The target was an RNA-binding protein from the archaeal group Nitrososphaerota, or possibly one domain of it.

Target sequence: MARSLVVVGRKDAMRYVTACITLFNRGEHEIVLRARGRNIENCIRTIMLLKNGFYSNLKIKEINLASDELRRDDGKIRYVGVLEAVITL

The binder was a nanobody (VHH) that began as: EVQLLESGGGEVQPGGSLRLSCAASGFTLSNYFMLWYRQAPGKQREWVSTIIDSESIYYAESVKGRFTISRDNAKNTLYLQMSSLRAEDTAVYYCARLDFSRVFRKVWGQGTLVTVKP

Co-folded model of the target and the binder:
């Protein structure tokens, strides 16, 4: 079964929490949260708000860590961390 | 001292209604996320509803359309209006306050029992 993806950006964490609640209410059982760089903190906050403010039985099924290459204007390569969390009820 | 005290539980027939109250002391209720959970015998504690403010209210799918969370800031009291009650709604109902500390912790009430008789 395909997993729904929520990309966590810089907006208020409740935007992403609300998206996840909507998906769970539609019958989704697994959601992938993905975030890069500075947005990883907001991803963690989204997960913690879901667990502590809503679903106490929320489980983190998987955590996948990666590093993306970014090419800068000066031709140098920079790396940015990526977090993917698979959450389930 | 921070305290939450639930009341309003009791026995009710299927299809009936109850209003639960949660009196808060030691803090201003409107400054926090306020929550209702329930625990049926032999089951894990289950989320029911969350209120952040008058426009940010969330329900578990199993109670949506039947339960209404609200609060009275003057009385510093949280409410859960329950209607169209079913046997599966039988549980101890807990209110909680979510603290926005580093570790996100809750303060819990002692619970109030709701029994929906067959």
């Amino acid at each position: 079964m395909a997993r729904s993806l929520v990309v966590v950006g810089r907006k208020d964490a409740m935007r992403y929490v609300t998206a996840c609640i909507t998906l769970f209410n539609r019958g989704e059982h697994e959601i992938v949260l993905r975030a890069r760089g500075r947005n990883i903190e907001n991803c963690i906050r989204t997960i913690m708000l879901l667990k502590n403010g809503f679903y106490s039985n929320l489980k983190i099924k998987e955590i996948n860590l990666a590093s993306d290459e970014l090419r800068r204007d000066d031709g140098k390569i920079r790396y940015v961390g990526v977090l993917e969390a698979v959450i389930t009820l | 001292e921070v305290q939450l005290l639930e009341s309003g539980g009791g026995e009710v027939q299927p299809g009936g209604s109850l209003r639960l109250s949660c009196a808060a002391s030691g803090f201003t209720l409107s400054n926090y996320f306020m929550l209702w959970y329930r625990q049926a015998p032999g089951k894990q504690r289950e989320w029911v509803s969350t209120i952040i403010d008058s426009e940010s209210i969330y329900y578990a799918e199993s109670v949506k359309g039947r339960f209404t969370i609200s609060r009275d800031n003057a009385k510093n009291t949280l409410y859960l209006q329950m209607s169209s009650l079913r046997a599966e709604d039988t549980a101890v109902y807990y209110c909680a306050r979510l603290d926005f500390s580093r570790v996100f912790r809750k303060v819990w009430g002692q619970g109030t029992l709701v029994t929906v008789k067959p």

The site on the target included helical residues M14, T18, I21, N25, L49, N52 and G53, along with loop residues F54, Y55 and S56. Numbering runs sequentially along each chain and follows no antibody scheme. Every structure and binding outcome described here was computed, and none was measured in an assay.

## Design 1: F to K at position 33

In the binder's CDR1, F33 rested against target M14. Changing it to K made predicted binding much weaker, and no reliable pose emerged. A flexible, charged chain was probably a poor substitute for a ring beside nonpolar methionine. The starting sequence remained the working design.

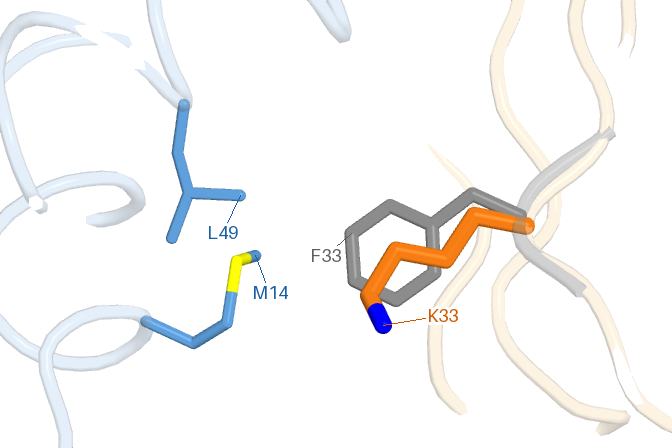
F to K at position 33, overlaid on the earlier pose near target M14 and L49, with the old side chain gray, the new one orange and target residues blue. Only one of the repeated predictions is pictured each time, with dashes for its possible hydrogen bonds; the discussion ignores those that don't recur across predictions.

## Design 2: L to N at position 35

Binder L35, also in CDR1, lay against target G53. With N there, predicted binding was far weaker and the pose uncertain, so L stayed. Glycine leaves room for a neighbor to sit close to the backbone, and leucine likely filled that space better than a smaller, polar amide.

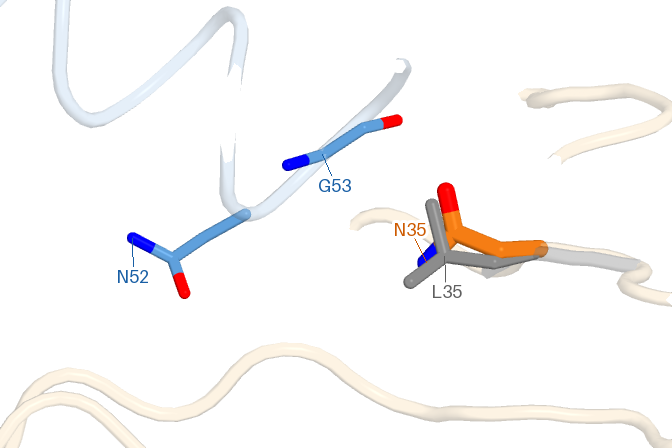
L to N at position 35, overlaid on the earlier pose near target N52 and G53.

## Design 3: L to H at position 35

The same leucine over target G53 next became H. Predicted binding weakened sharply, and the change was dropped. The binder could not be placed with confidence, but a flat, polar ring may have fitted this spot poorly.

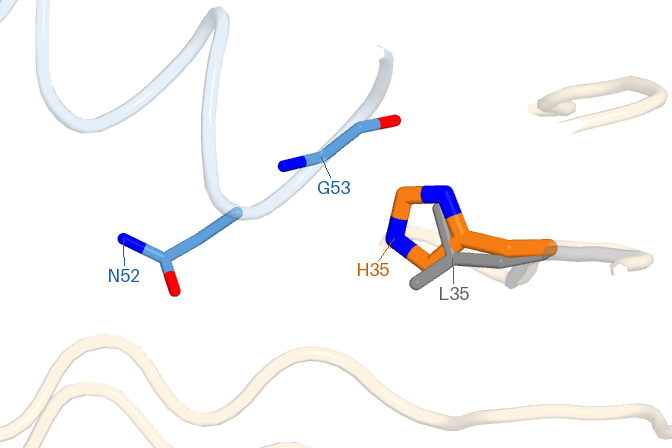
L to H at position 35, set on the earlier pose beside target N52 and G53.

## Design 4: D to P at position 53

Binder D53 in CDR2 had no consistent contact with the target. Replacing it with P gave stronger predicted binding, and this became the working design. Proline made no consistent contact either, so contacts did not explain the gain. It may have steadied the loop beside binder I52, which touched target M14.

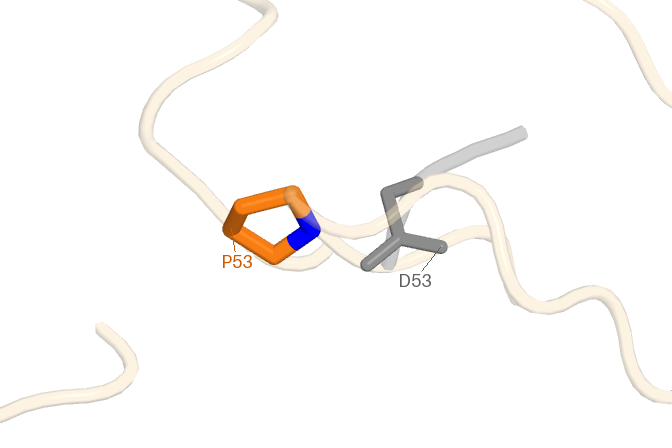
D to P at position 53, with the old binder overlaid on the new pose and no target residue near enough to draw.

## Design 5: F to P at position 100

In CDR3, binder F100 leaned on target L49. Predicted binding was stronger with P, and the change was carried forward. The backbone of P100 formed a hydrogen bond to target R45, and that of binder V103 gained one to target N52. Proline restricts backbone motion and may have favored a loop shape that presented these groups to the helix.

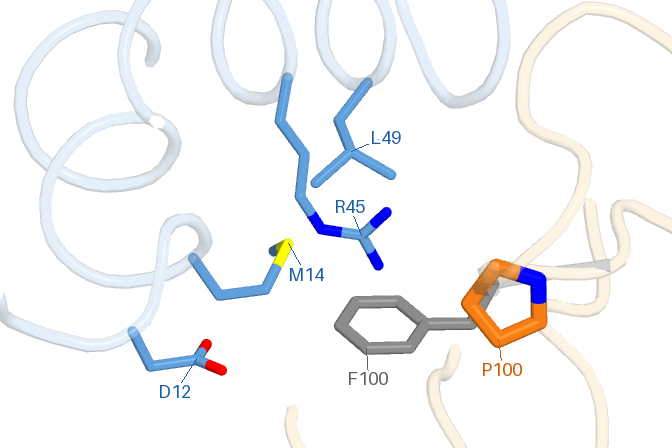
F to P at position 100, with target D12, M14, R45 and L49.

## Design 6: T to Y at position 50 and F to Q at position 104

Binder T50 in CDR2 hydrogen-bonded to the backbone of target G53 and touched target F54, while F104 in CDR3 lay against target M48. Together, the changes left predicted binding much weaker, and neither was kept. No dependable pose resulted. Tyrosine might have crowded the interface, or glutamine might have given up useful nonpolar contact, but their effects could not be separated.

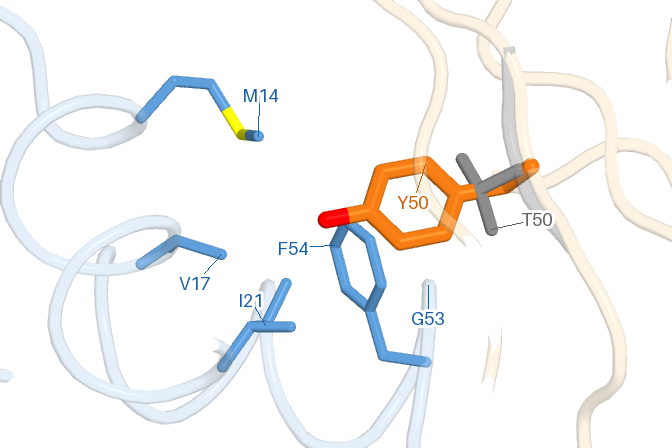
T to Y at position 50, overlaid on the earlier pose among target M14, V17, I21, G53 and F54.

## Design 7: F to W at position 33

Binder F33 now touched both M14 and L49 of the target. Enlarging it to W greatly weakened predicted binding, so F was retained. The pose was uncertain, but the result suggested that aromatic character was not enough and that the larger ring fitted poorly.

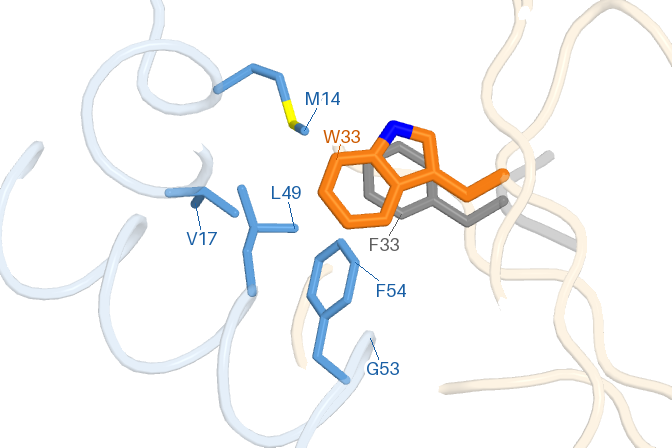
F to W at position 33, with target M14, V17, L49, G53 and F54.

## Design 8: E to G at position 55 and S to D at position 101

Neither binder E55 in CDR2 nor S101 in CDR3 had a lasting target contact. The pair of changes strengthened predicted binding, and both entered the working design. G55 still lacked a steady partner, while D101 just grazed target R45. Attraction between their opposite charges was a plausible reason, although glycine's effect on CDR2 could also have contributed.

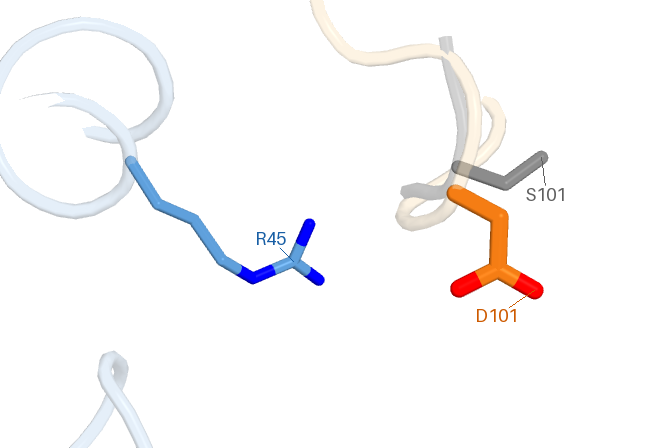
S to D at position 101, with target R45.

## Design 9: L to H at position 35

On the updated working design, H again replaced binder L35, which still sat against target G53. Predicted binding was much weaker, and L stayed. This time H35 was modelled touching G53 and hydrogen-bonding to its backbone. Binder Y37 also gained a bond to that backbone, while binder T50 lost its own. The new bonds apparently did not make up for disturbing the original fit.

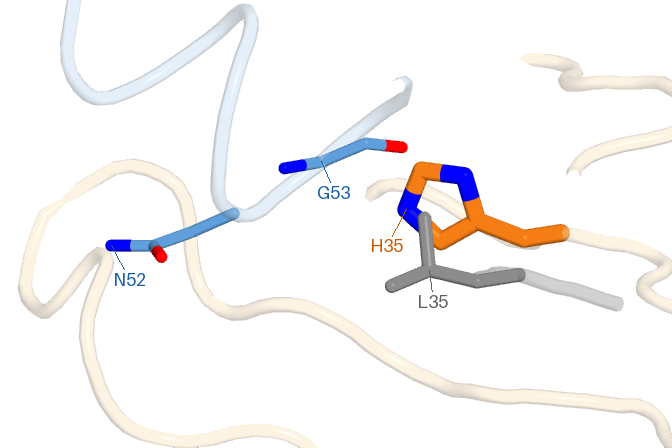
L to H at position 35, with target N52 and G53.

## Design 10: Y to D at position 58

Binder Y58 in CDR2 spanned target M14, T18, I21 and F54 and hydrogen-bonded to T18. The change to D produced far weaker predicted binding and was discarded. No trustworthy pose remained. A short, charged side chain probably could not cover this largely nonpolar patch.

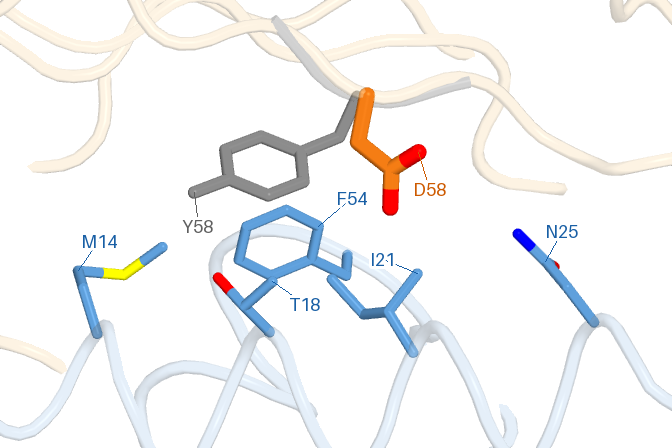
Y to D at position 58, overlaid on the earlier pose near target M14, T18, I21, N25 and F54.

## Design 11: F to P at position 33 and I to T at position 52

Binder F33 contacted target M14 and L49, and I52 in CDR2 also met M14. Predicted binding became much weaker when both were changed, so the working design stood. The variant had no clear placement. Shrinking both partners of M14 may have left it poorly covered, though neither change could be blamed individually.

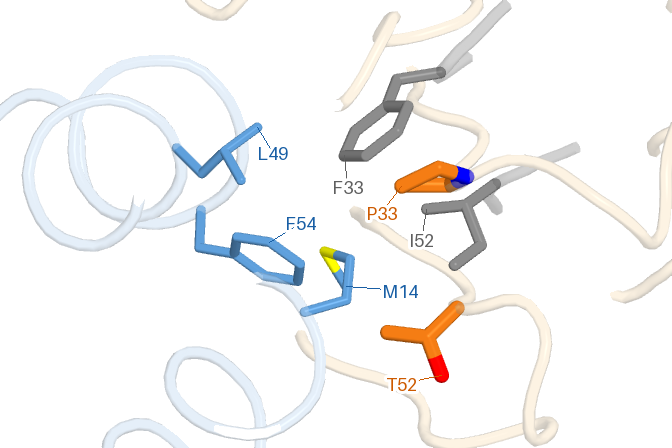
F to P at position 33 and I to T at position 52, with target M14, L49 and F54.

## Design 12: L to D at position 98

Binder L98 in CDR3 rested on target N52. Substituting D weakened predicted binding by a wide margin, and L was kept. D98 still touched N52, and binder Y37 gained contact with target S56. However, hydrogen bonds were lost between the binder's R45 backbone and target S56, and between binder Y58 and target T18. Partly burying a charge may have unsettled the wider interface.

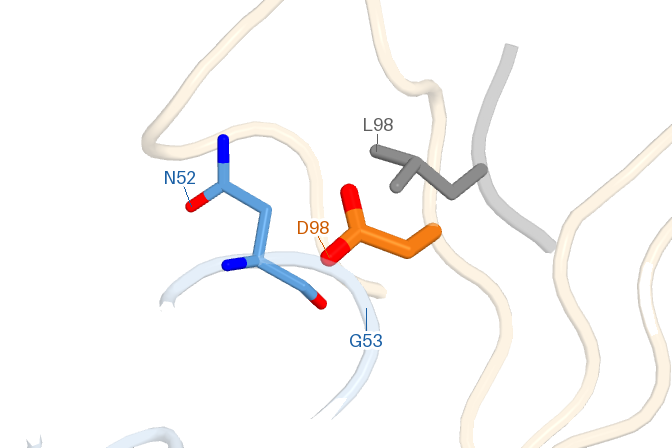
L to D at position 98, with target N52 and G53.

## Design 13: V to D at position 103

In CDR3, binder V103 touched target L49 and hydrogen-bonded through its backbone to target N52. With D in its place, predicted binding was stronger, and the working design took up the change. D103 held no consistent contact, but binder F104 gained contacts with target L49 and N52. The loop likely shifted so that the aromatic ring took over from valine.

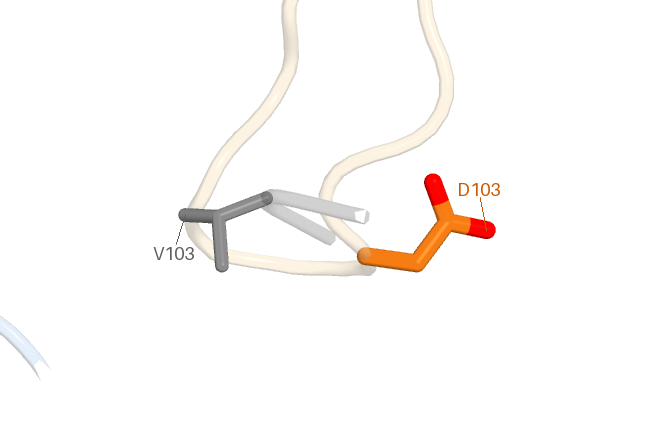
V to D at position 103, with the old binder overlaid on the new pose and no target residue within drawing range.

## Design 14: L to D at position 98

Binder L98, still against target N52, was changed to D with D103 now present. Once more predicted binding was far weaker, and the change was set aside. No reliable pose was found. The result in both backgrounds suggested that aspartate suited this position poorly, even beside a polar target residue.

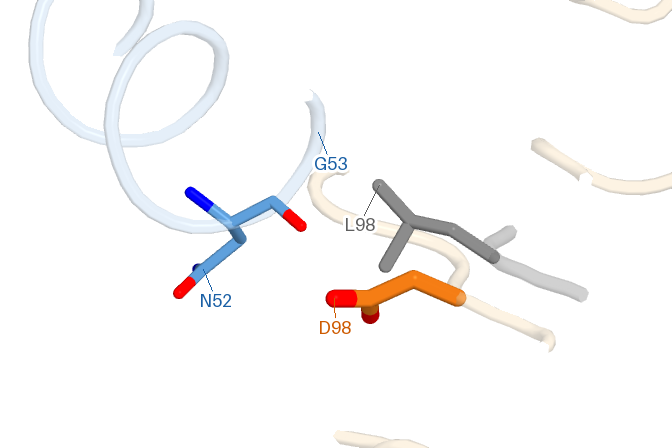
L to D at position 98, beside target N52 and G53.

## Design 15: Y to Q at position 58

Binder Y58 still covered target M14, T18, I21 and F54 and bonded to T18. Much weaker predicted binding followed the change to Q, so Y remained. Q58 reached only F54. Binder Y37 and R45 lost their hydrogen bonds to target F54 and S56, respectively, and binder W47 lost contact with target Y55. Since neutral Q and charged D both fared poorly, the tyrosine's broad ring probably mattered.

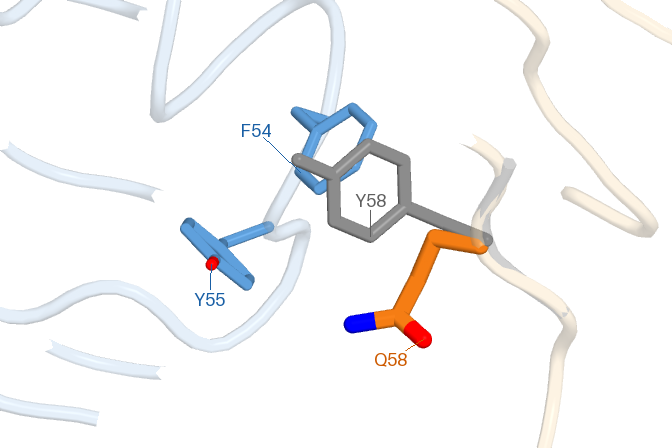
Y to Q at position 58, with the old binder overlaid on the new pose near target F54 and Y55.

## Design 16: F to L at position 33 and D to S at position 101

Binder F33 lay against target M14 and L49, and D101 by now formed a salt bridge with target R45. This pair of changes made predicted binding far weaker and was not adopted. L33 only brushed target L49 and F54, S101 had no steady partner, and binder Y37 gained a hydrogen bond to the backbone of target N52. Looser packing, the missing salt bridge or both could have been responsible.

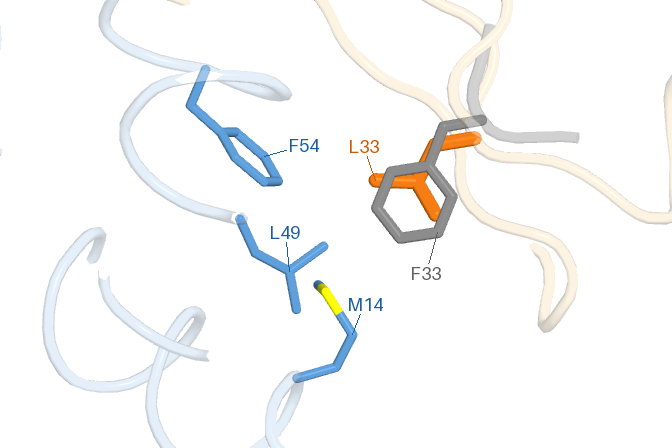
F to L at position 33, with target M14, L49 and F54.

## The final design and what the predictions favored

The best overall was design 13: EVQLLESGGGEVQPGGSLRLSCAASGFTLSNYFMLWYRQAPGKQREWVSTIIPSGSIYYAESVKGRFTISRDNAKNTLYLQMSSLRAEDTAVYYCARLDPDRDFRKVWGQGTLVTVKP

It carried D to P at position 53, E to G at position 55, F to P at position 100, S to D at position 101 and V to D at position 103. Its predicted binding was much stronger than that of the start, and its interface was modelled with confidence.

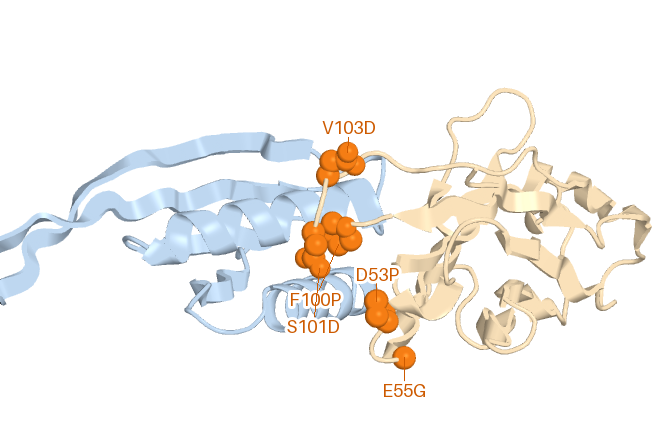
The final complex, with the target pale blue, the binder pale orange and side chains that differ from the start as orange spheres.

The predictions favored a closely fitted, largely nonpolar core on the binder: F33 against target M14 and L49, L35 over target G53, L98 on target N52, and Y58 across target M14, T18, I21 and F54. Around it, binder Y37, T50 and K106 hydrogen-bonded to the target backbone, the binder's R45 backbone bonded to target S56, and binder W47, I52, E61 and F104 added packing. None of these surrounding positions was changed alone, so their preferences remained open.

The predicted gains came from the binder's loops: proline at positions 53 and 100, aspartate at 103, and the combination of glycine at 55 with an aspartate at 101 facing target R45. The changes to avoid were charged or polar replacements at binder positions 33, 35, 58 and 98, and a larger ring at 33. In that core, shape and nonpolar coverage appeared to matter more than added hydrogen bonds.